Reading a nanobody interface on a YCII-related protein

The target is a YCII-related domain-containing protein from Deminuibacter soli: MGQFGCNLQVKSAIMFLLELTYKVSQAEVDERMPAHAAYLNASHDRGEVIFAGYKSPRTGGLIVANFNDKTAVECFVHKDPFYLGHVADYRIVEFSPQLGKELFGAAVQA

The starting binder is a 112-residue nanobody: EVQLVESGGGLVQAGGSLRLSCVASGIILRYNGLAWYRQPPGNERDWVATIFADDTTYADSVKGRFTVSRDNAKNTLYLQMNSLEPEDTATYYCWDNKRNIWGQGTLVTVSS

The predicted pose of the binder on its target:
């Protein structure tokens, strides 16, 4: 299946929806946001995070990610500055994309 | 290519005002979370203010004195700085959350 750690390199039909819910004030979130953004952008560049955005209202965020298994996505979550800094709670939902799967082709092949 | 370019910095006396601008190219800022940070001489970069959609947030040290805003027609982020203090002396950077992109910075020096 997957490789050891957070650097797994496997084509997968499984994806993950990650919901973040902020635990701190909006000011504290904004203070720490660049570290979180850098973490997400690096993961996006590796083809792991496919897309991400904010809930409306901005009480948290959503991430759609390509990881091989739950261990890999948990490793990703546990290294996020927002997790480490207790800025947000994560909820992880595994799903198999169906309708619209072709939109993820290039990203999930990375 | 995505670029953020700050301008409007300079030397100003305590109590004075400046307006900083950050013009974006290669992206449309309208939908992005945007922020100002500053780096005082010899210190780490500090958060100043964020605008996300219609929501604004400010660091306690600038609340009531600084106002962040966006002109979507000009693809430009602004920071209006009033009642400036010597402690506001820093290089000010704009930042785009979506792409995690920083501008080059504009120096603000507040003299007593």
């Amino acid at each position: 299946m997957g490789q050891f750690g957070c650097n797994l390199q496997v084509k997968s039909a499984i994806m993950f929806l990650l919901e973040l819910t902020y635990k701190v004030s909006q000011a504290e979130v904004d203070e720490r946001m660049p570290a979180h953004a850098a973490y997400l952008n690096a993961s996006h560049d590796r083809g792991e995070v496919i897309f991400a955005g904010y809930k409306s209202p901005r009480t948290g965020g959503l991430i759609v990610a390509n990881f091989n298994d739950k261990t890999a996505v948990e490793c990703f979550v546990h290294k996020d500055p927002f997790y480490l800094g207790h800025v947000a709670d994560y909820r992880i939902v595994e799903f198999s994309p169906q309708l619209g799967k072709e939109l993820f082709g290039a990203a999930v092949q990375a | 290519e995505v670029q953020l370019v700050e301008s409007g910095g300079g030397l100003v006396q305590a109590g004075g005002s400046l307006r900083l601008s950050c013009v974006a190219s290669g992206i449309i800022l309208r939908y992005n979370g945007l922020a100002w940070y500053r780096q005082p001489p010899g210190n780490e970069r500090d958060w100043v203010a964020t605008i996300f959609a219609d929501d604004t947030t400010y660091a306690d040290s600038v609340k009531g004195r600084f106002t962040v805003s966006r002109d979507n027609a000009k693809n430009t982020l602004y920071l209006q700085m009033n009642s400036l203090e010597p402690e506001d002396t820093a290089t000010y950077y704009c930042w785009d959350n979506k792409r995690n992109i920083w501008g080059q910075g504009t120096l603000v020096t507040v003299s007593s």

Residues are numbered sequentially along each chain, with no antibody scheme. All structures and binding effects here are computed, not measured.

The nanobody sits against a largely helical patch. Its framework residues Tyr37, Trp47 and Trp102 cover the target's Ala27, Asp30, Glu31 and Pro34. CDR2 reaches the target's Gln26, Asp30, Tyr54 and Arg58, while CDR3 meets Met33, Pro34, Ala37, Ala38 and Tyr54. Each round makes substitutions in the best binder so far, called the parent sequence.

Round 1. Trp95→Val + Lys98→His + Arg99→Thr alters CDR3, where Trp95 lies against the target's Met33, Pro34 and Ala37, and the other two graze its Asn41. Predicted affinity drops sharply, and no reliable binding pose emerges. Losing the broad tryptophan ring is a plausible cause, though the substitutions cannot be separated.

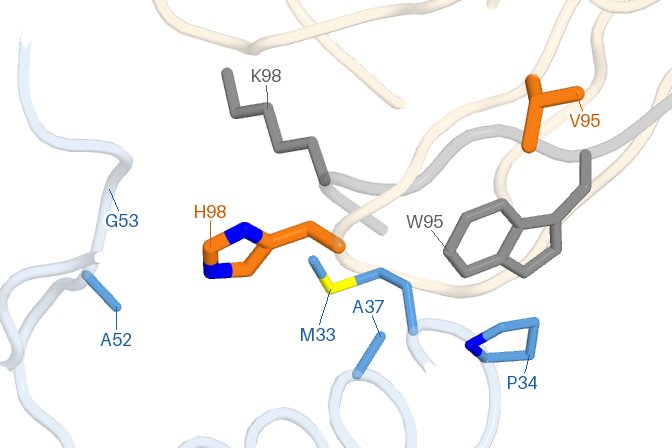
Lys98→His and Trp95→Val near target Met33, Pro34 and Ala37, with old side chains gray, new ones orange and target residues blue. Only one of the repeated predictions is pictured each time, with dashes for its possible hydrogen bonds; the text counts only contacts that most of the models share.

Round 2. Phe52→Tyr + Asn97→Leu replaces a CDR2 ring resting on the target's Tyr54 and Arg58, and a CDR3 amide hydrogen-bonded to that Tyr54. The change hurts predicted binding and leaves the pose uncertain. Leucine's side chain cannot keep the hydrogen bond, but the added hydroxyl at 52 might also matter.

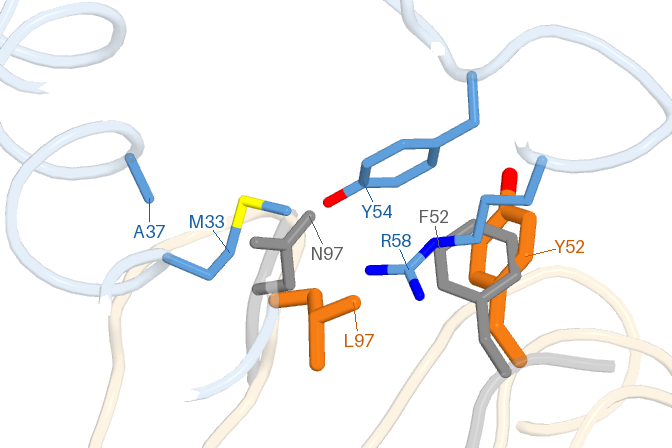
Asn97→Leu and Phe52→Tyr with target Met33, Ala37, Tyr54 and Arg58.

Round 3. In Thr50→Val + Arg99→Lys, the CDR2 threonine touches the target's Asp30 and the arginine brushes its Asn41. Carrying both, the binder is predicted to be badly impaired, with no dependable placement. Valine removes a hydroxyl beside a carboxylate, which may be costly, although the lysine could share the blame.

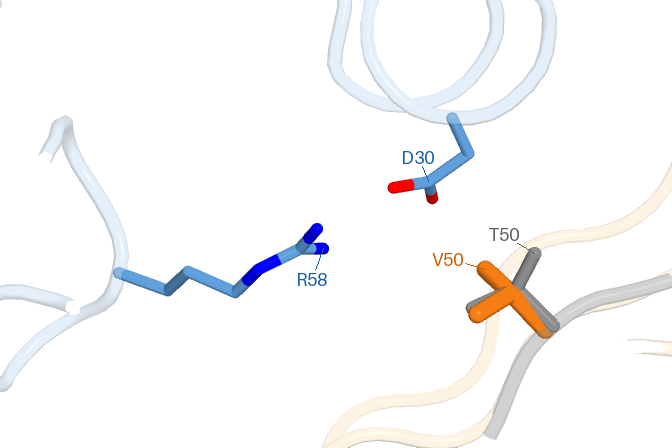
Thr50→Val with target Asp30 and Arg58.

Round 4. Thr57→Arg + Trp95→Gly revisits the tryptophan and replaces a CDR2 threonine that touches the target's Gln26 and hydrogen-bonds to its Asp30. The prediction flags a large affinity loss and settles on no pose. Glycine would leave the tryptophan's space empty, and arginine may be too long for the threonine's spot.

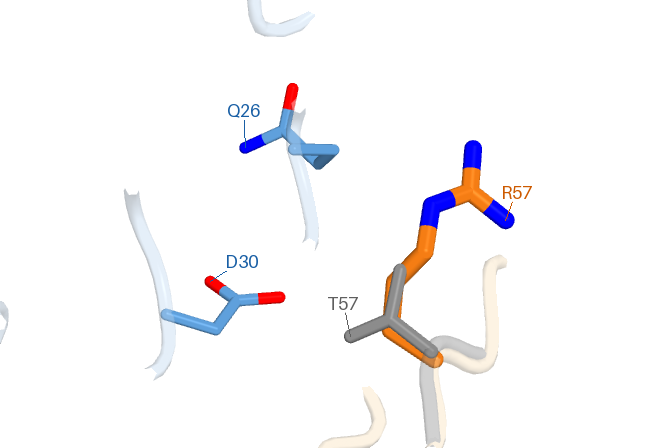
Thr57→Arg near target Gln26 and Asp30, with the variant laid onto the earlier design's pose.

Round 5. Phe52→Leu swaps the ring lying on the target's Tyr54 and Arg58 for a branched side chain. Modelled binding is essentially unaffected, so the parent sequence stays. Leucine keeps both contacts, while hydrogen bonds appear from Thr50 to target Asp30 and from the Lys98 backbone to target Asn41. Hydrophobic bulk seems sufficient here.

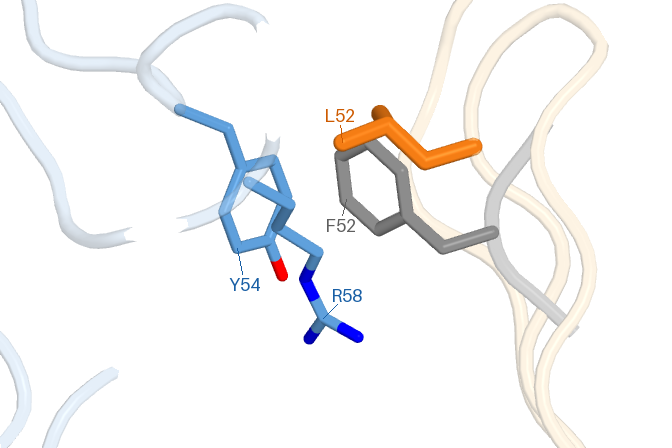
Phe52→Leu with target Tyr54 and Arg58.

Round 6. Asn97→Tyr replaces the binder's hydrogen-bonding partner for target Tyr54. Predicted affinity goes down, and the pose becomes unreliable. Tyrosine can hydrogen-bond too, so size or reach is the likelier problem.

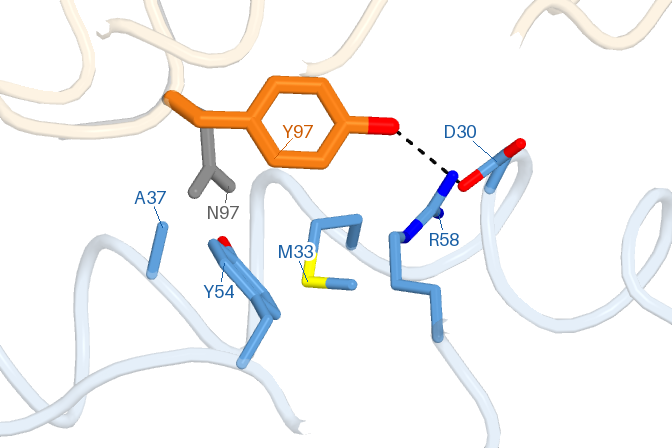
Asn97→Tyr with target Met33, Tyr54 and their neighbors.

Round 7. Gly33→Leu adds a side chain at a CDR1 position with no consistent target contact. It helps predicted binding, and the variant becomes the parent sequence. Leu33 joins Phe52 against the target's Tyr54 and Arg58, and the Lys98 backbone gains a hydrogen bond to target Asn41. Leucine probably fills space that glycine leaves open.

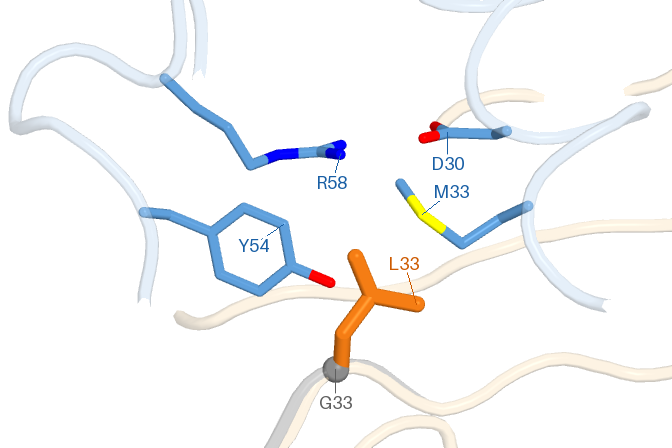
Gly33→Leu with target Asp30, Met33, Tyr54 and Arg58.

Round 8. Asn100→Val changes a CDR3 residue resting on the target's Ala37 and Ala38. The binder's expected affinity is about the same, and valine is not kept. It extends the packing to target Asn41, but the Lys98 backbone loses its bond there, perhaps an even trade.

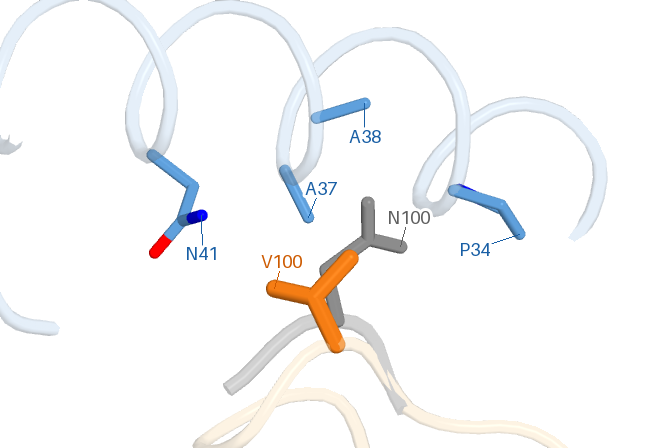
Asn100→Val with target Pro34, Ala37, Ala38 and Asn41.

Round 9. Thr50→Asn + Phe52→Asp + Asn97→Asp changes residues that meet the target's Asp30, Tyr54 and Arg58. The model points to a large affinity loss. Asn50 and Asp97 hydrogen-bond to target Asp30 and Tyr54 respectively, but Asp52 makes no lasting contact and Thr57 loses its hold. The binder's Trp47 gains a backbone bond to target Glu31, while its Asp46 comes close to that like charge. Lost hydrophobic packing at 52 is one plausible cause.

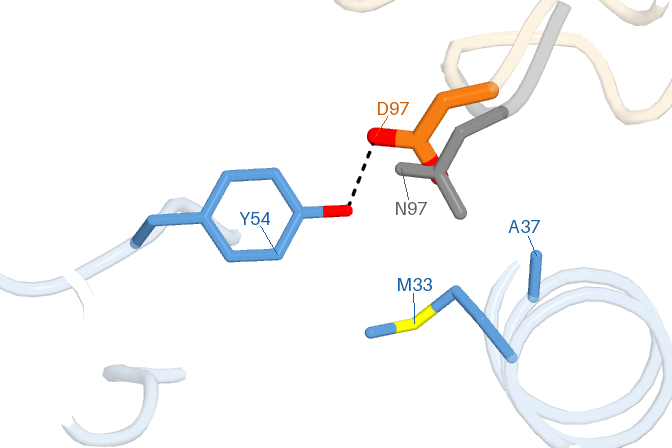
Asn97→Asp with target Met33, Ala37 and Tyr54.

Round 10. Leu33→Ala trims the side chain lying on the target's Tyr54 and Arg58. Computed binding is much worse. Alanine still touches Tyr54, but both it and the binder's Phe52 are out of contact with Arg58. As round 7 suggests, this position seems to need bulk.

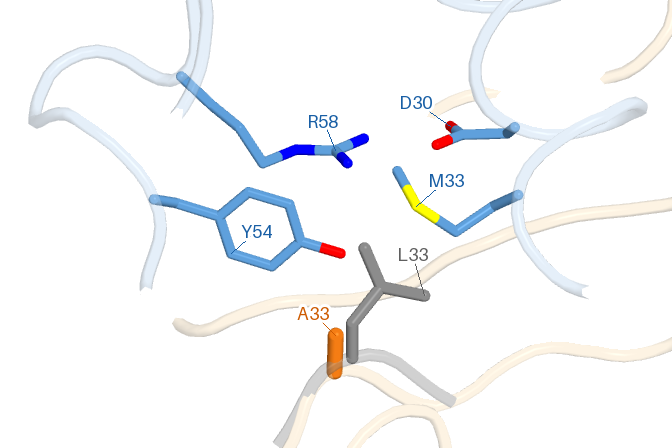
Leu33→Ala with target Asp30, Met33, Tyr54 and Arg58.

Round 11. Asn100→Ala shortens the residue over the target's Ala37 and Ala38. Predicted affinity stays flat, and the parent sequence stands. Alanine keeps both contacts, suggesting that the amide contributes little.

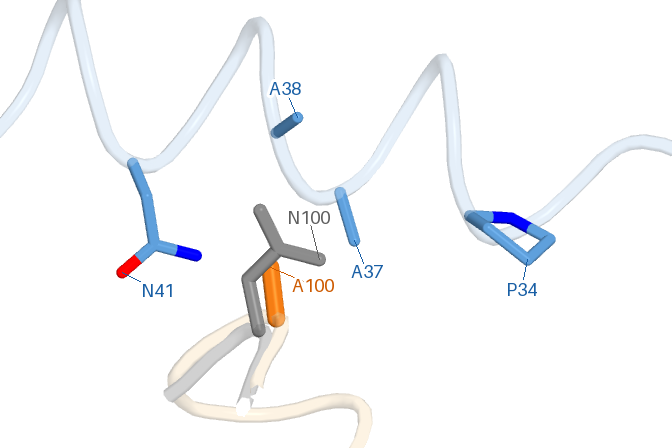
Asn100→Ala with target Pro34, Ala37, Ala38 and Asn41.

Round 12. Asn97→Asp + Asn100→Ala combines that shortening with a charge on the residue bonded to target Tyr54. The pair helps predicted binding and is carried forward. Asp97 keeps the bond, Ala100 also reaches target Asn41, and Thr50 gains a hydrogen bond to target Asp30, while Thr57 slips off target Gln26. Since Ala100 alone is neutral, aspartate probably contributes, by itself or through the pairing. A carboxylate is a good acceptor for a tyrosine hydroxyl.

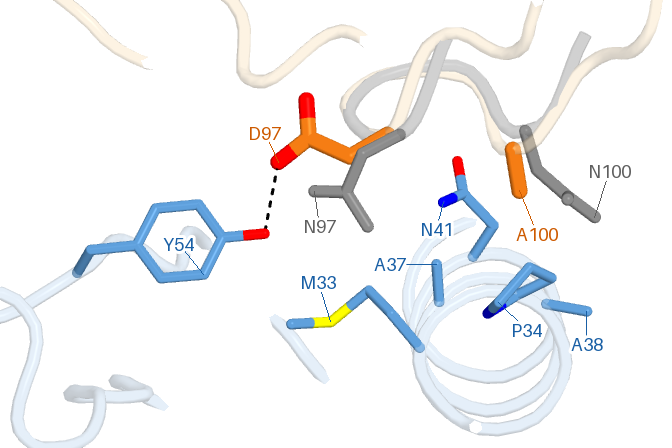
Asn97→Asp and Asn100→Ala with target Ala37, Ala38, Asn41, Tyr54 and their neighbors.

Round 13. Asp97→Asn + Arg99→Tyr restores the amide facing target Tyr54 and replaces the arginine skimming target Asn41. The binder is practically unchanged in predicted binding, and neither substitution is kept. Asn97 bonds to and packs against Tyr54, Tyr99 remains peripheral, and the Trp47 backbone bonds to target Glu31. The charge at 97 therefore looks dispensable, unless Tyr99 compensates.

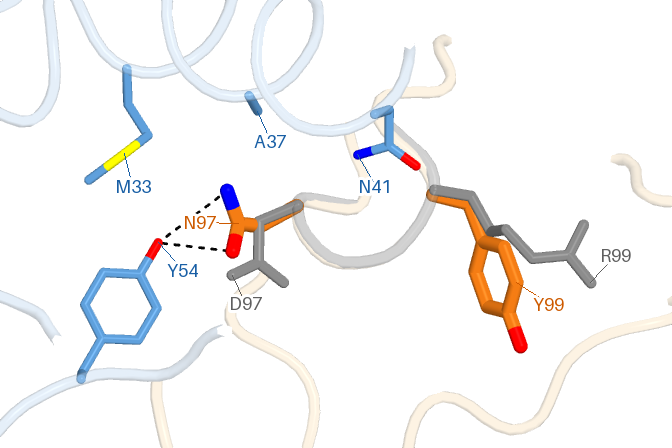
Asp97→Asn and Arg99→Tyr with target Met33, Ala37, Asn41 and Tyr54.

Round 14. Arg30→Glu + Ala53→Ile + Tyr58→Asp changes one CDR1 and two CDR2 residues, none in regular contact with the target. The prediction signals an affinity gain, making this the parent sequence. The new residues make no consistent contacts either, so the interface does not explain the result, and no single substitution can be credited.

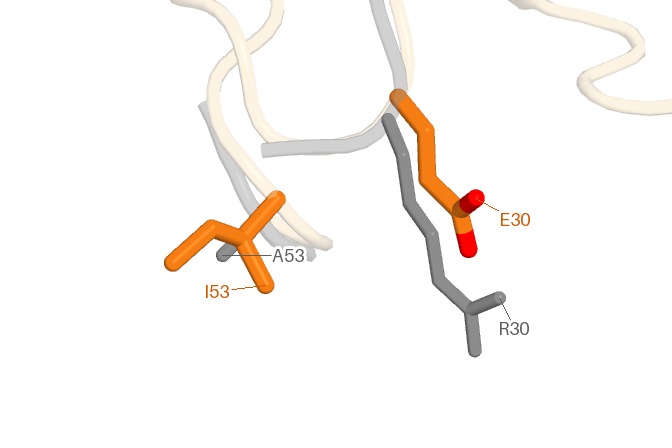
Arg30→Glu and Ala53→Ile, with no target residue close enough to draw.

Round 15. Leu29→Ser changes another CDR1 residue that stays clear of the target. Modelled binding is worse. Serine makes no lasting contact, yet Thr50 loses packing on target Asp30, as does Asp97 on target Tyr54. The leucine may support the binding loops indirectly.

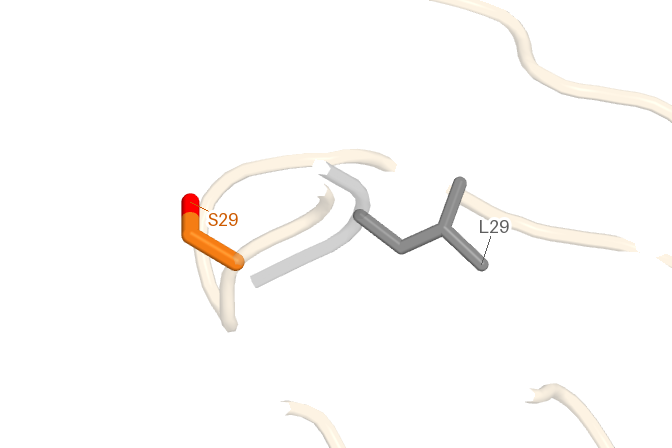
Leu29→Ser, with the old binder laid onto the new pose and no target residue close enough to draw.

Round 16. Tyr31→Asn replaces a CDR1 ring with no persistent target contact. Predicted affinity is level, and the parent sequence is retained. Asparagine also stays off the target, which may explain the tolerance.

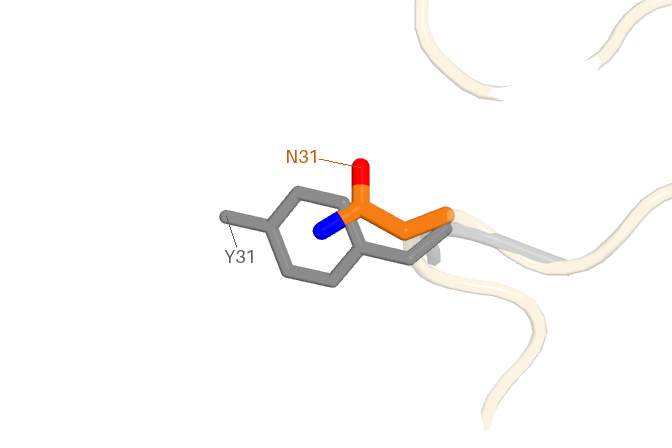
Tyr31→Asn, with no target residue close enough to draw.

The best design comes from round 14 and carries Arg30→Glu + Gly33→Leu + Ala53→Ile + Tyr58→Asp + Asn97→Asp + Asn100→Ala. It is predicted to bind far better than the start, with a confidently modelled interface: EVQLVESGGGLVQAGGSLRLSCVASGIILEYNLLAWYRQPPGNERDWVATIFIDDTTDADSVKGRFTVSRDNAKNTLYLQMNSLEPEDTATYYCWDDKRAIWGQGTLVTVSS

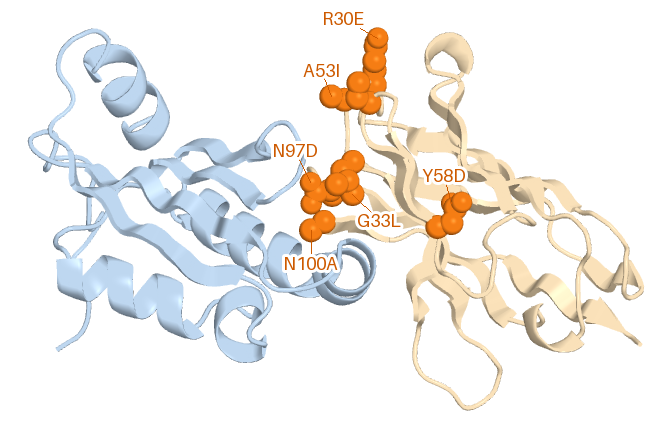
The final complex, target pale blue and binder pale orange, with side chains that differ from the start as orange spheres.

The predictions favor hydrophobic bulk against the target's Tyr54 and Arg58: leucine at binder position 33, and phenylalanine or leucine at 52. Position 97 suits a short polar partner for Tyr54, either aspartate or asparagine. Position 100 accepts alanine, valine or asparagine over the target's Ala37 and Ala38, near the Lys98 backbone bond to target Asn41.

Along the target's helical face, the favored designs keep Trp95 over Met33, Pro34 and Ala37, with Thr50 and Thr57 hydrogen-bonding to Asp30, although these binder residues are only ever changed in combinations. Framework Tyr37, Trp47 and Trp102 complete the interface and go untested. The predictions argue against shrinking Leu33, putting tyrosine at 97 or replacing Leu29 with serine, and more tentatively against shrinking Trp95 or placing an acid at 52.